Mutations in an antibody Fv against a PTS EIIA type-4 domain-containing protein

The surface this Fv covers is built around an acidic helix with exposed hydrophobic side chains, and extends across a neighbouring strand and loop to another helix. It belongs to a PTS EIIA type-4 domain-containing protein from Gemmatimonadetes, and the sequence used may be just one domain of that protein.

Target: MTNSRVRGVVVAHAELAQALVSAVEAISGVSGALHAVSNEGLGPDELADIIGEAVGGAEAVLFVDLAGGSCGLAGLRHVRERGASAWITGVNLPMLLDFVFHREMPIEALVPRLLRKGQAGQRAHPSPPAGTD

Starting Fv: VH: EVQLQQSGAELVRPGASVKLSCTASGFPFRPRLMHWVKQRPEQGLEWIGRIFLRSGKTEYDPSFQGKATITADTSSNTAYLELSSLTSEDTAVYYCTRVDPSVGFAMAYWGQGTSVTVSS VL: DIQMTQSPASLSASVGETVTITCRASGNIIRLLAWYQQKQGKSPQLLVYNANNLADGVPSRFSGSGSGTQYSLKINSLQPEDFGSYYCQHYRNNYPFTFGGGTKLEVK

Computed backbone of the complex, before any changes:
């Protein structure tokens, strides 16, 4: 059995996926961990083919911009067909930066971590009231 | 060994059709897309079109609509390019290519090319 | 559709010189641009992708730059193996993936 690090595939509208990947590479100095996929010009089946090409034979985390759009549906379809990949929506830079430094982790531990790191990167001022949900 | 192996050279008469093949082998995972590119003698590269291997959907440069037909057999990882109503303008080398997402979906893999010569 | 205008069409240079090849797109290709090298009798080979990233194994004397509609490939300190033809190509989805007309780089 060949062991390989988890691959990251960012699936998003317009130029967003490439912009996120480029930003992560610039900030982290790490390349090759993330692959960008845009839904531009692609129907659902074609987007699924492009995602499949990006994942290849690897275990992967699909980082999607929106759950309810074509990117989200294509990502979910891929996970249901492959089973070895995971799907996270609402991608942001904190999440992706954490991924590139921790992608040696098993995917079942990695995904909950990535969710926490992505959410922890969100702050607001004024702060929401504590204990109100 | 990773490769795109193309069918052999073709000598055909004007008005005929020809069907070229390209088989992907040695890749750790099945291809999902294949592209075709034309190069006339002493001229540049022209993108013909691509096929999404799972769905069978094709996309063509408008200048090849009605001239080229791309098909595939996914069980054998083989794509085909059929050229119809051949003329001297179809004399060229035809390449199949595969993109690689690790290089931004640029054409990282090229077949050896198939020479098609149209002569009377 | 997006047309790629590549210049010059041919270029003579000596080993050790620095050369620049340019490619202009008729519409924004958002840095989805590759450069290929083709030596006589061989298939094209990828040099640069996404405008400024070198493919694996490509010498650092090659560099790509540009954004929007203007792009260039620079070759510092030409080596004998650099002579051949060069092509740009955009690969923005929803448009045919057109190539530039090519540049033949010949030894002076």
């Amino acid at each position: 059995m060949t062991n390989s690090r988890v691959r990251g595939v960012v699936v998003a509208h317009a130029e967003l996926a490439q912009a996120l990947v480029s930003a992560v590479e610039a900030i982290s100095g790490v390349s090759g961990a993330l692959h960008a996929v845009s839904n531009e010009g692609l129907g659902p089946d074609e987007l699924a083919d492009i995602i499949g090409e990006a994942v290849g034979g690897a275990e992967a985390v699909l980082f999607v911009d929106l759950a309810g759009g074509s990117c989200g549906l294509a990502g979910l379809r891929h996970v249901r067909e492959r089973g070895a990949s995971a799907w996270i929506t609402g991608v942001n830079l904190p999440m992706l930066l954490d991924f590139v430094f921790h992608r040696e982790m098993p995917i079942e531990a990695l995904v909950p971590r990535l969710l926490r790191k992505g959410q922890a990167g969100q702050r607001a001022h004024p702060s929401p009231p504590a204990g109100t949900d | 060994e990773v490769q795109l192996q193309q069918s052999g050279a073709e000598l055909v008469r004007p008005g005929a059709s020809v069907k070229l093949s390209c088989t992907a082998s040695g890749f750790p995972f099945r291809p999902r897309l294949m592209h075709w590119v034309k190069q006339r003698p002493e001229q540049g590269l022209e993108w013909i079109g691509r096929i999404f291997l799972r769905s069978g959907k094709t996309e063509y440069d408008p200048s090849f609509q009605g001239k080229a037909t791309i098909t595939a057999d996914t069980s054998s990882n083989t794509a085909y390019l059929e050229l119809s109503s051949l003329t001297s303008e179809d004399t060229a080398v035809y390449y199949c290519t595969r993109v690689d997402p690790s290089v931004g979906f640029a054409m990282a893999y090229w077949g050896q090319g198939t020479s098609v010569t149209v002569s009377s | 559709d997006i047309q790629m205008t590549q210049s010059p069409a041919s270029l003579s240079a000596s080993v050790g010189e620095t050369v620049t090849i340019t490619c202009r797109a008729s519409g924004n290709i958002i840095r989805l641009l590759a450069w290929y090298q083709q030596k006589q009798g061989k298939s094209p080979q990828l040099l640069v992708y996404n405008a400024n990233n070198l493919a694996d194994g490509v010498p650092s004397r090659f560099s790509g730059s540009g954004s929007g509609t203007q792009y260039s490939l620079k070759i510092n300190s030409l080596q004998p193996e650099d002579f051949g033809s060069y092509y740009c190509q955009h690969y923005r989805n929803n448009y045919p993936f057109t190539f530039g007309g090519g540049t033949k780089l010949e030894v002076k």

All structures here are predicted, and each effect comes from comparing computed interfaces, with nothing measured. Numbering runs sequentially along each chain and follows no antibody scheme. Binder residues are labelled VH or VL, while unlabelled residues are the target's.

In the starting model, the VH loops lie along the helix running from E46 to A54, and VL reaches E15, E40 and G41. Each design is made from the incumbent, the best sequence so far, and compared with it.

(1) With VH R98N/S102V/F105L, predicted binding is reduced. In CDR-H3, VH R98 forms a salt bridge with E53, which the shorter, neutral asparagine hardly reaches. VH F105 spans V37 on the strand and I50, E53 and A54 on the helix, whereas leucine keeps only I50. VH V102 gains a backbone hydrogen bond to H35, but that probably cannot repay the lost charge pairing and packing. The starting Fv remains the incumbent.

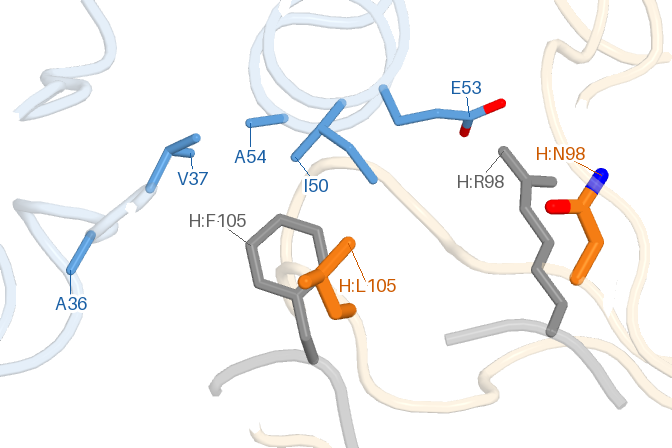
VH F105L and R98N beside target V37, I50, E53 and A54, with old side chains in gray, new ones in orange and target residues in blue. These views use one predicted model apiece and draw its polar contacts as dashes; a bond that most other predictions lack is treated as absent in the text.

(2) VH F29Y/F52V/F105W is predicted to be strongly deleterious. No reliable pose emerges, so we can reason only from the incumbent's contacts. VH F29 in CDR-H1 rests on G56 and G57, and VH F52 in CDR-H2 covers L42, E46, D49 and I50. Valine would cover much less of that surface, while tryptophan at VH 105 may be too large for the space between strand and helix.

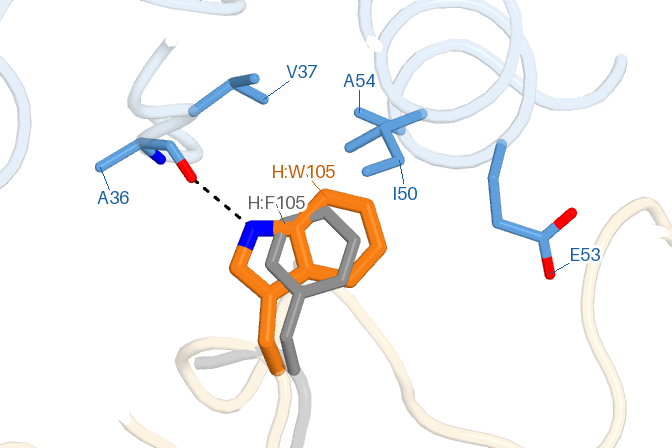
VH F105W with target V37, I50, E53 and A54.

(3) Combining VH F52W/F105Y with VL N93T greatly reduces predicted binding. The complex cannot be modelled with confidence. VL N93 in CDR-L3 only grazes S38, E40 and L42, so suspicion falls on the phenylalanines that flank I50. Both replacements are aromatic, but each adds bulk and a polar group that might be buried without a partner.

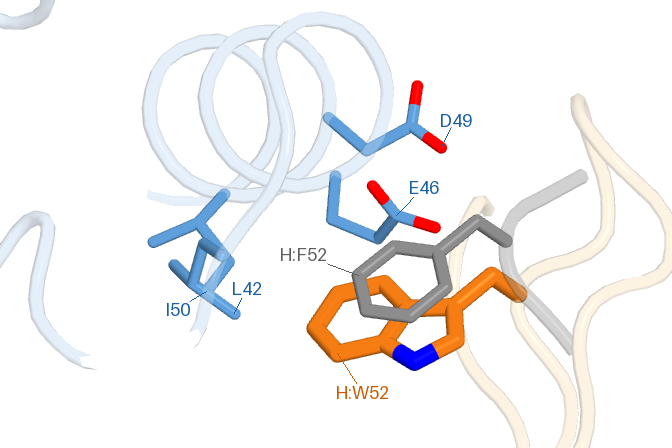
VH F52W with target L42, E46, D49 and I50.

(4) For VH F52L/L53T with VL N50D, predicted binding falls sharply. The placement of the Fv is again uncertain. VH L53 makes only glancing contact with D49, as does VL N50 with Q18. Leucine at VH 52 stays hydrophobic but lacks the flat face that phenylalanine lays on the helix. The new VL aspartate also brings negative charge toward a largely acidic surface, so either could be responsible.

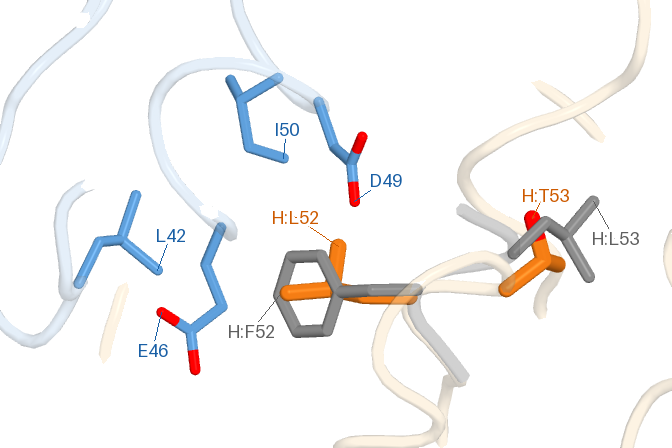
VH F52L and L53T with target L42, E46, D49 and I50.

(5) The prediction for VH L33W/F52K/K57H is strongly deleterious. In the incumbent, VH L33 in CDR-H1 fits against D49, I50 and E53, and VH K57 lies along E46. Lysine at VH 52 might seem to suit the nearby carboxylates, but it gives up the ring over L42 and I50, and tryptophan at VH 33 may crowd the helix. With no dependable pose, these explanations remain inferences.

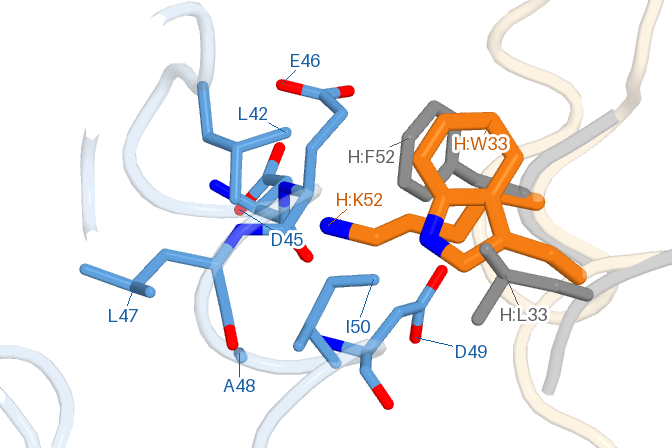
VH F52K and L33W, overlaid on the incumbent's pose, with target L42, E46, D49 and I50.

(6) VH R54K/R98K with VL I30Y leaves predicted binding much reduced. VH R54 normally pairs with E81 and makes a backbone hydrogen bond to D49, though it also sits near the like-charged R77. VH R98 pairs with E53. Lysine preserves their charge, but not the reach or forked hydrogen bonding of arginine. No convincing complex is found, and the tyrosine replacing VL I30 against E15 could equally be the cause.

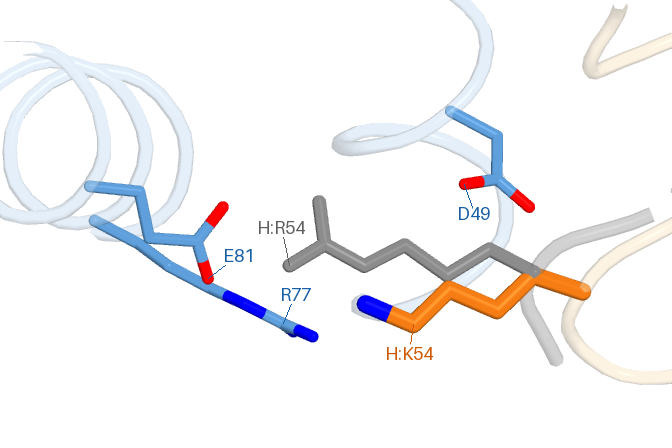
VH R54K with target D49, R77 and E81.

(7) VH L33Y/L53A/R54K is also predicted to be highly deleterious. These mutations surround D49, and the model no longer settles on a binding mode. Tyrosine asks for more room than VH L33 occupies against the helix, alanine may give CDR-H2 less support, and lysine may reach E81 less well. Their separate costs cannot be told apart.

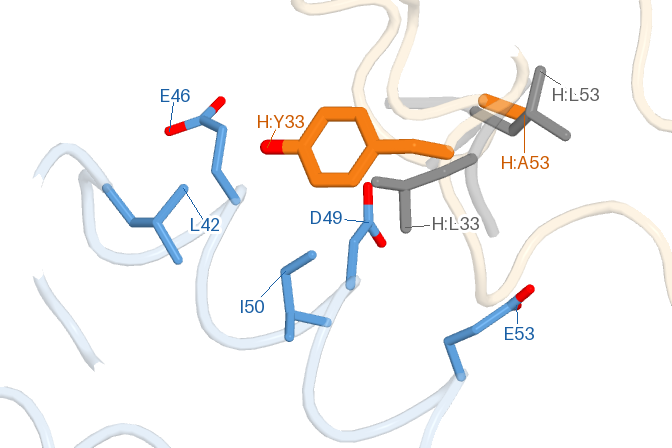
VH L33Y and L53A, superimposed on the incumbent's pose, with target E46, D49, I50 and E53.

(8) Predicted binding drops steeply with VH F52P/S102V and VL N94I. Proline removes the ring at VH 52 and constrains the CDR-H2 backbone, while isoleucine puts a branched side chain where VL N94 meets G41. There is no trustworthy pose to inspect. VH S102V was compatible with a defined complex in design 1, which makes the other mutations likelier causes.

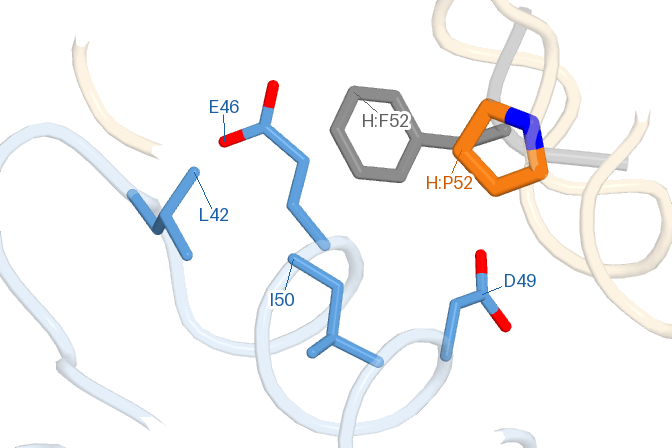
VH F52P with target L42, E46, D49 and I50.

(9) Introducing VH F29T/F52R and VL N94Q is predicted to be very deleterious. The Fv cannot be placed reliably. Threonine offers less surface to G56 and G57, and glutamine lengthens the side chain facing G41. Arginine at VH 52 fares no better than lysine did, which suggests that this site needs hydrophobic packing despite its acidic neighbours.

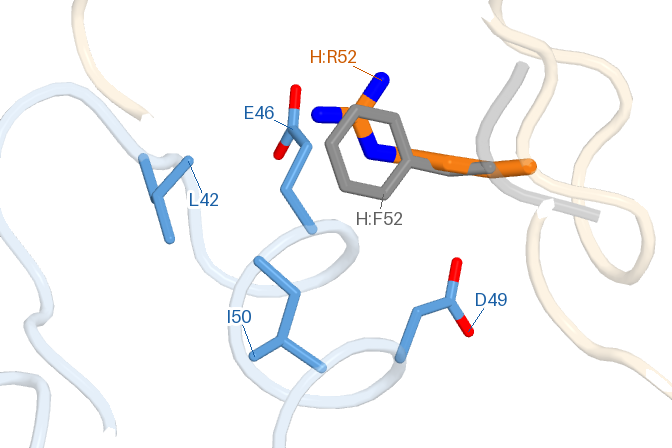
VH F52R with target L42, E46, D49 and I50.

(10) With VH L33P/P101G/S102N, predicted binding is greatly reduced. VH P101 sits against H35, E53 and A54, and glycine would both remove that packing and loosen CDR-H3. Proline at VH 33 could distort CDR-H1 where it meets I50. The pose is unresolved, so little can be said about asparagine at VH 102, where serine only brushes H35.

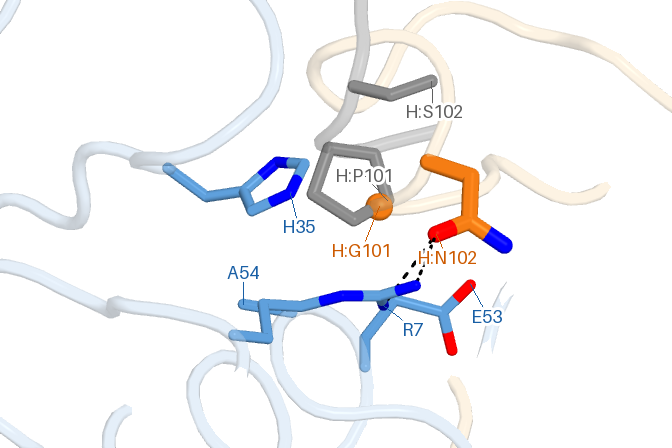
VH P101G and S102N with target R7, H35, E53 and A54.

(11) VH L33Q/F52L/S55T brings a large reduction in predicted binding. Glutamine makes a hydrophobic contact with I50 polar, and leucine again replaces the adjacent ring. Threonine keeps the hydroxyl with which VH S55 can bond to E46, but adds a methyl near D45. No credible pose results, and the starting Fv is still the incumbent.

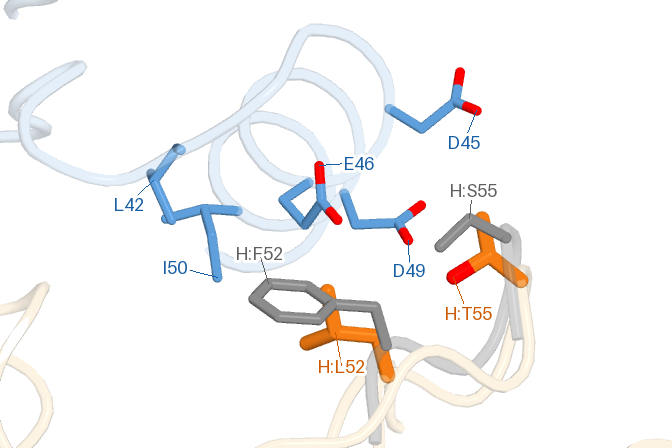
VH L33Q/F52L/S55T is represented here by F52L and S55T, with target D45, E46, D49 and I50.

(12) VH D100N/M107L with VL N94G improves predicted binding. Neither CDR-H3 position touches the target steadily, before or after, and VL G94 retains only slight contact with G41. Elsewhere, VH L33 gains a backbone hydrogen bond to E53, while VH R54 loses its own to D49. Packing of VH F52 on L42 and of VH P101 on H35 is also lost. These contacts do not explain the gain. Removing a negative charge near an acidic target may help, as may altered loop conformations. This design becomes the incumbent, and all three mutations carry forward.

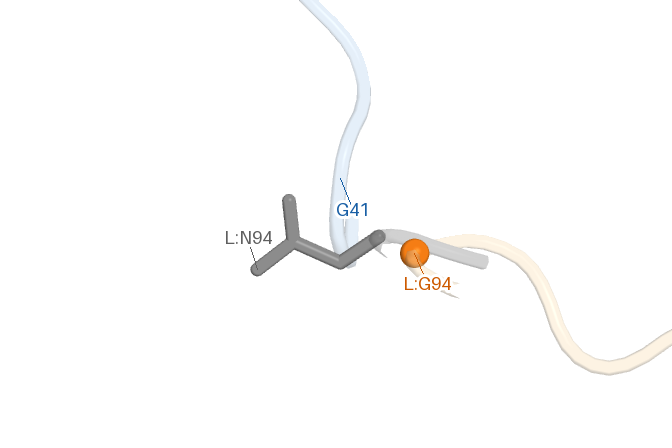
VL N94G with target G41.

(13) VH F105M with VL L32Y/R92S is predicted to be deleterious. Tyrosine at VL 32 in CDR-L1 packs against Q18 and A36, where leucine merely skims Q18, and new salt bridges link VH R32 to E81 and VL R31 to E25. However, methionine at VH 105 keeps A54 while losing V37 and I50. Serine at VL 92 also gives up the arginine's salt bridges to E15 and E40. These losses appear to outweigh the gains, and design 12 remains the incumbent.

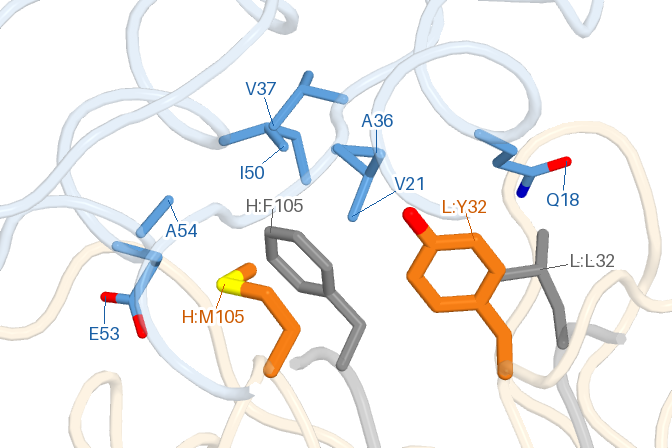
VH F105M and VL L32Y with target Q18, A36, V37, I50 and A54.

(14) Adding VH S102D and VL N53R/N93Q improves predicted binding. VH D102 turns a marginal contact with H35 into a hydrogen bond and forms a salt bridge with R7, a basic spot beside the acidic helix. In CDR-L2, VL R53 pairs with E25, which asparagine scarcely reached. VL Q93 stays in light contact with S38, E40 and L42 and now grazes I50. Backbone hydrogen bonds from VH L33 to E53 and from VH P101 to H35 disappear. The new charge pairs are the likeliest source of the gain, although neither is tested alone. These mutations are kept.

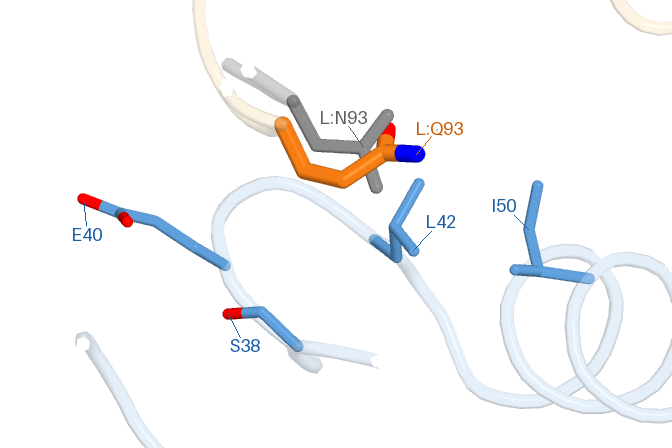
VL N93Q with target S38, E40, L42 and I50.

Design 14 is the best overall, carrying VH D100N/S102D/M107L and VL N53R/N93Q/N94G. Its predicted binding is greatly improved over the start, though the modelled interface is only moderately confident.

Final Fv: VH: EVQLQQSGAELVRPGASVKLSCTASGFPFRPRLMHWVKQRPEQGLEWIGRIFLRSGKTEYDPSFQGKATITADTSSNTAYLELSSLTSEDTAVYYCTRVNPDVGFALAYWGQGTSVTVSS VL: DIQMTQSPASLSASVGETVTITCRASGNIIRLLAWYQQKQGKSPQLLVYNANRLADGVPSRFSGSGSGTQYSLKINSLQPEDFGSYYCQHYRQGYPFTFGGGTKLEVK

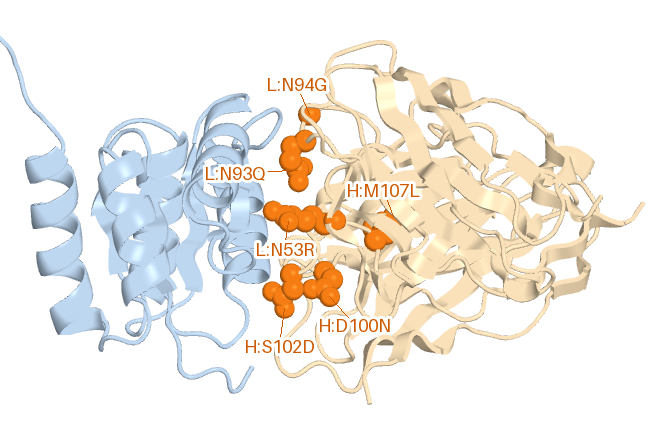
The final complex, with the target in pale blue, the Fv in pale orange and side chains that differ from the start as orange spheres.

For this target, the predictions favor a hydrophobic centre around I50: phenylalanine at VH 52 and VH 105, leucine at VH 33, and proline at VH 101 against E53 and A54. Every design that replaces one of these fares worse, although always with other mutations present.

Around that centre, the models favor matched charges. VH R32, R54, K57 and R98 meet D49, E81, E46 and E53, while VL R92 meets E15 and E40 and VL R53 meets E25. An acidic side chain suits VH 102, where it can reach R7 and H35. The predictions argue against resizing the central hydrophobic residues or making them polar, and against giving up the arginine salt bridges. The gains come in designs that change weakly engaged positions and leave that centre intact.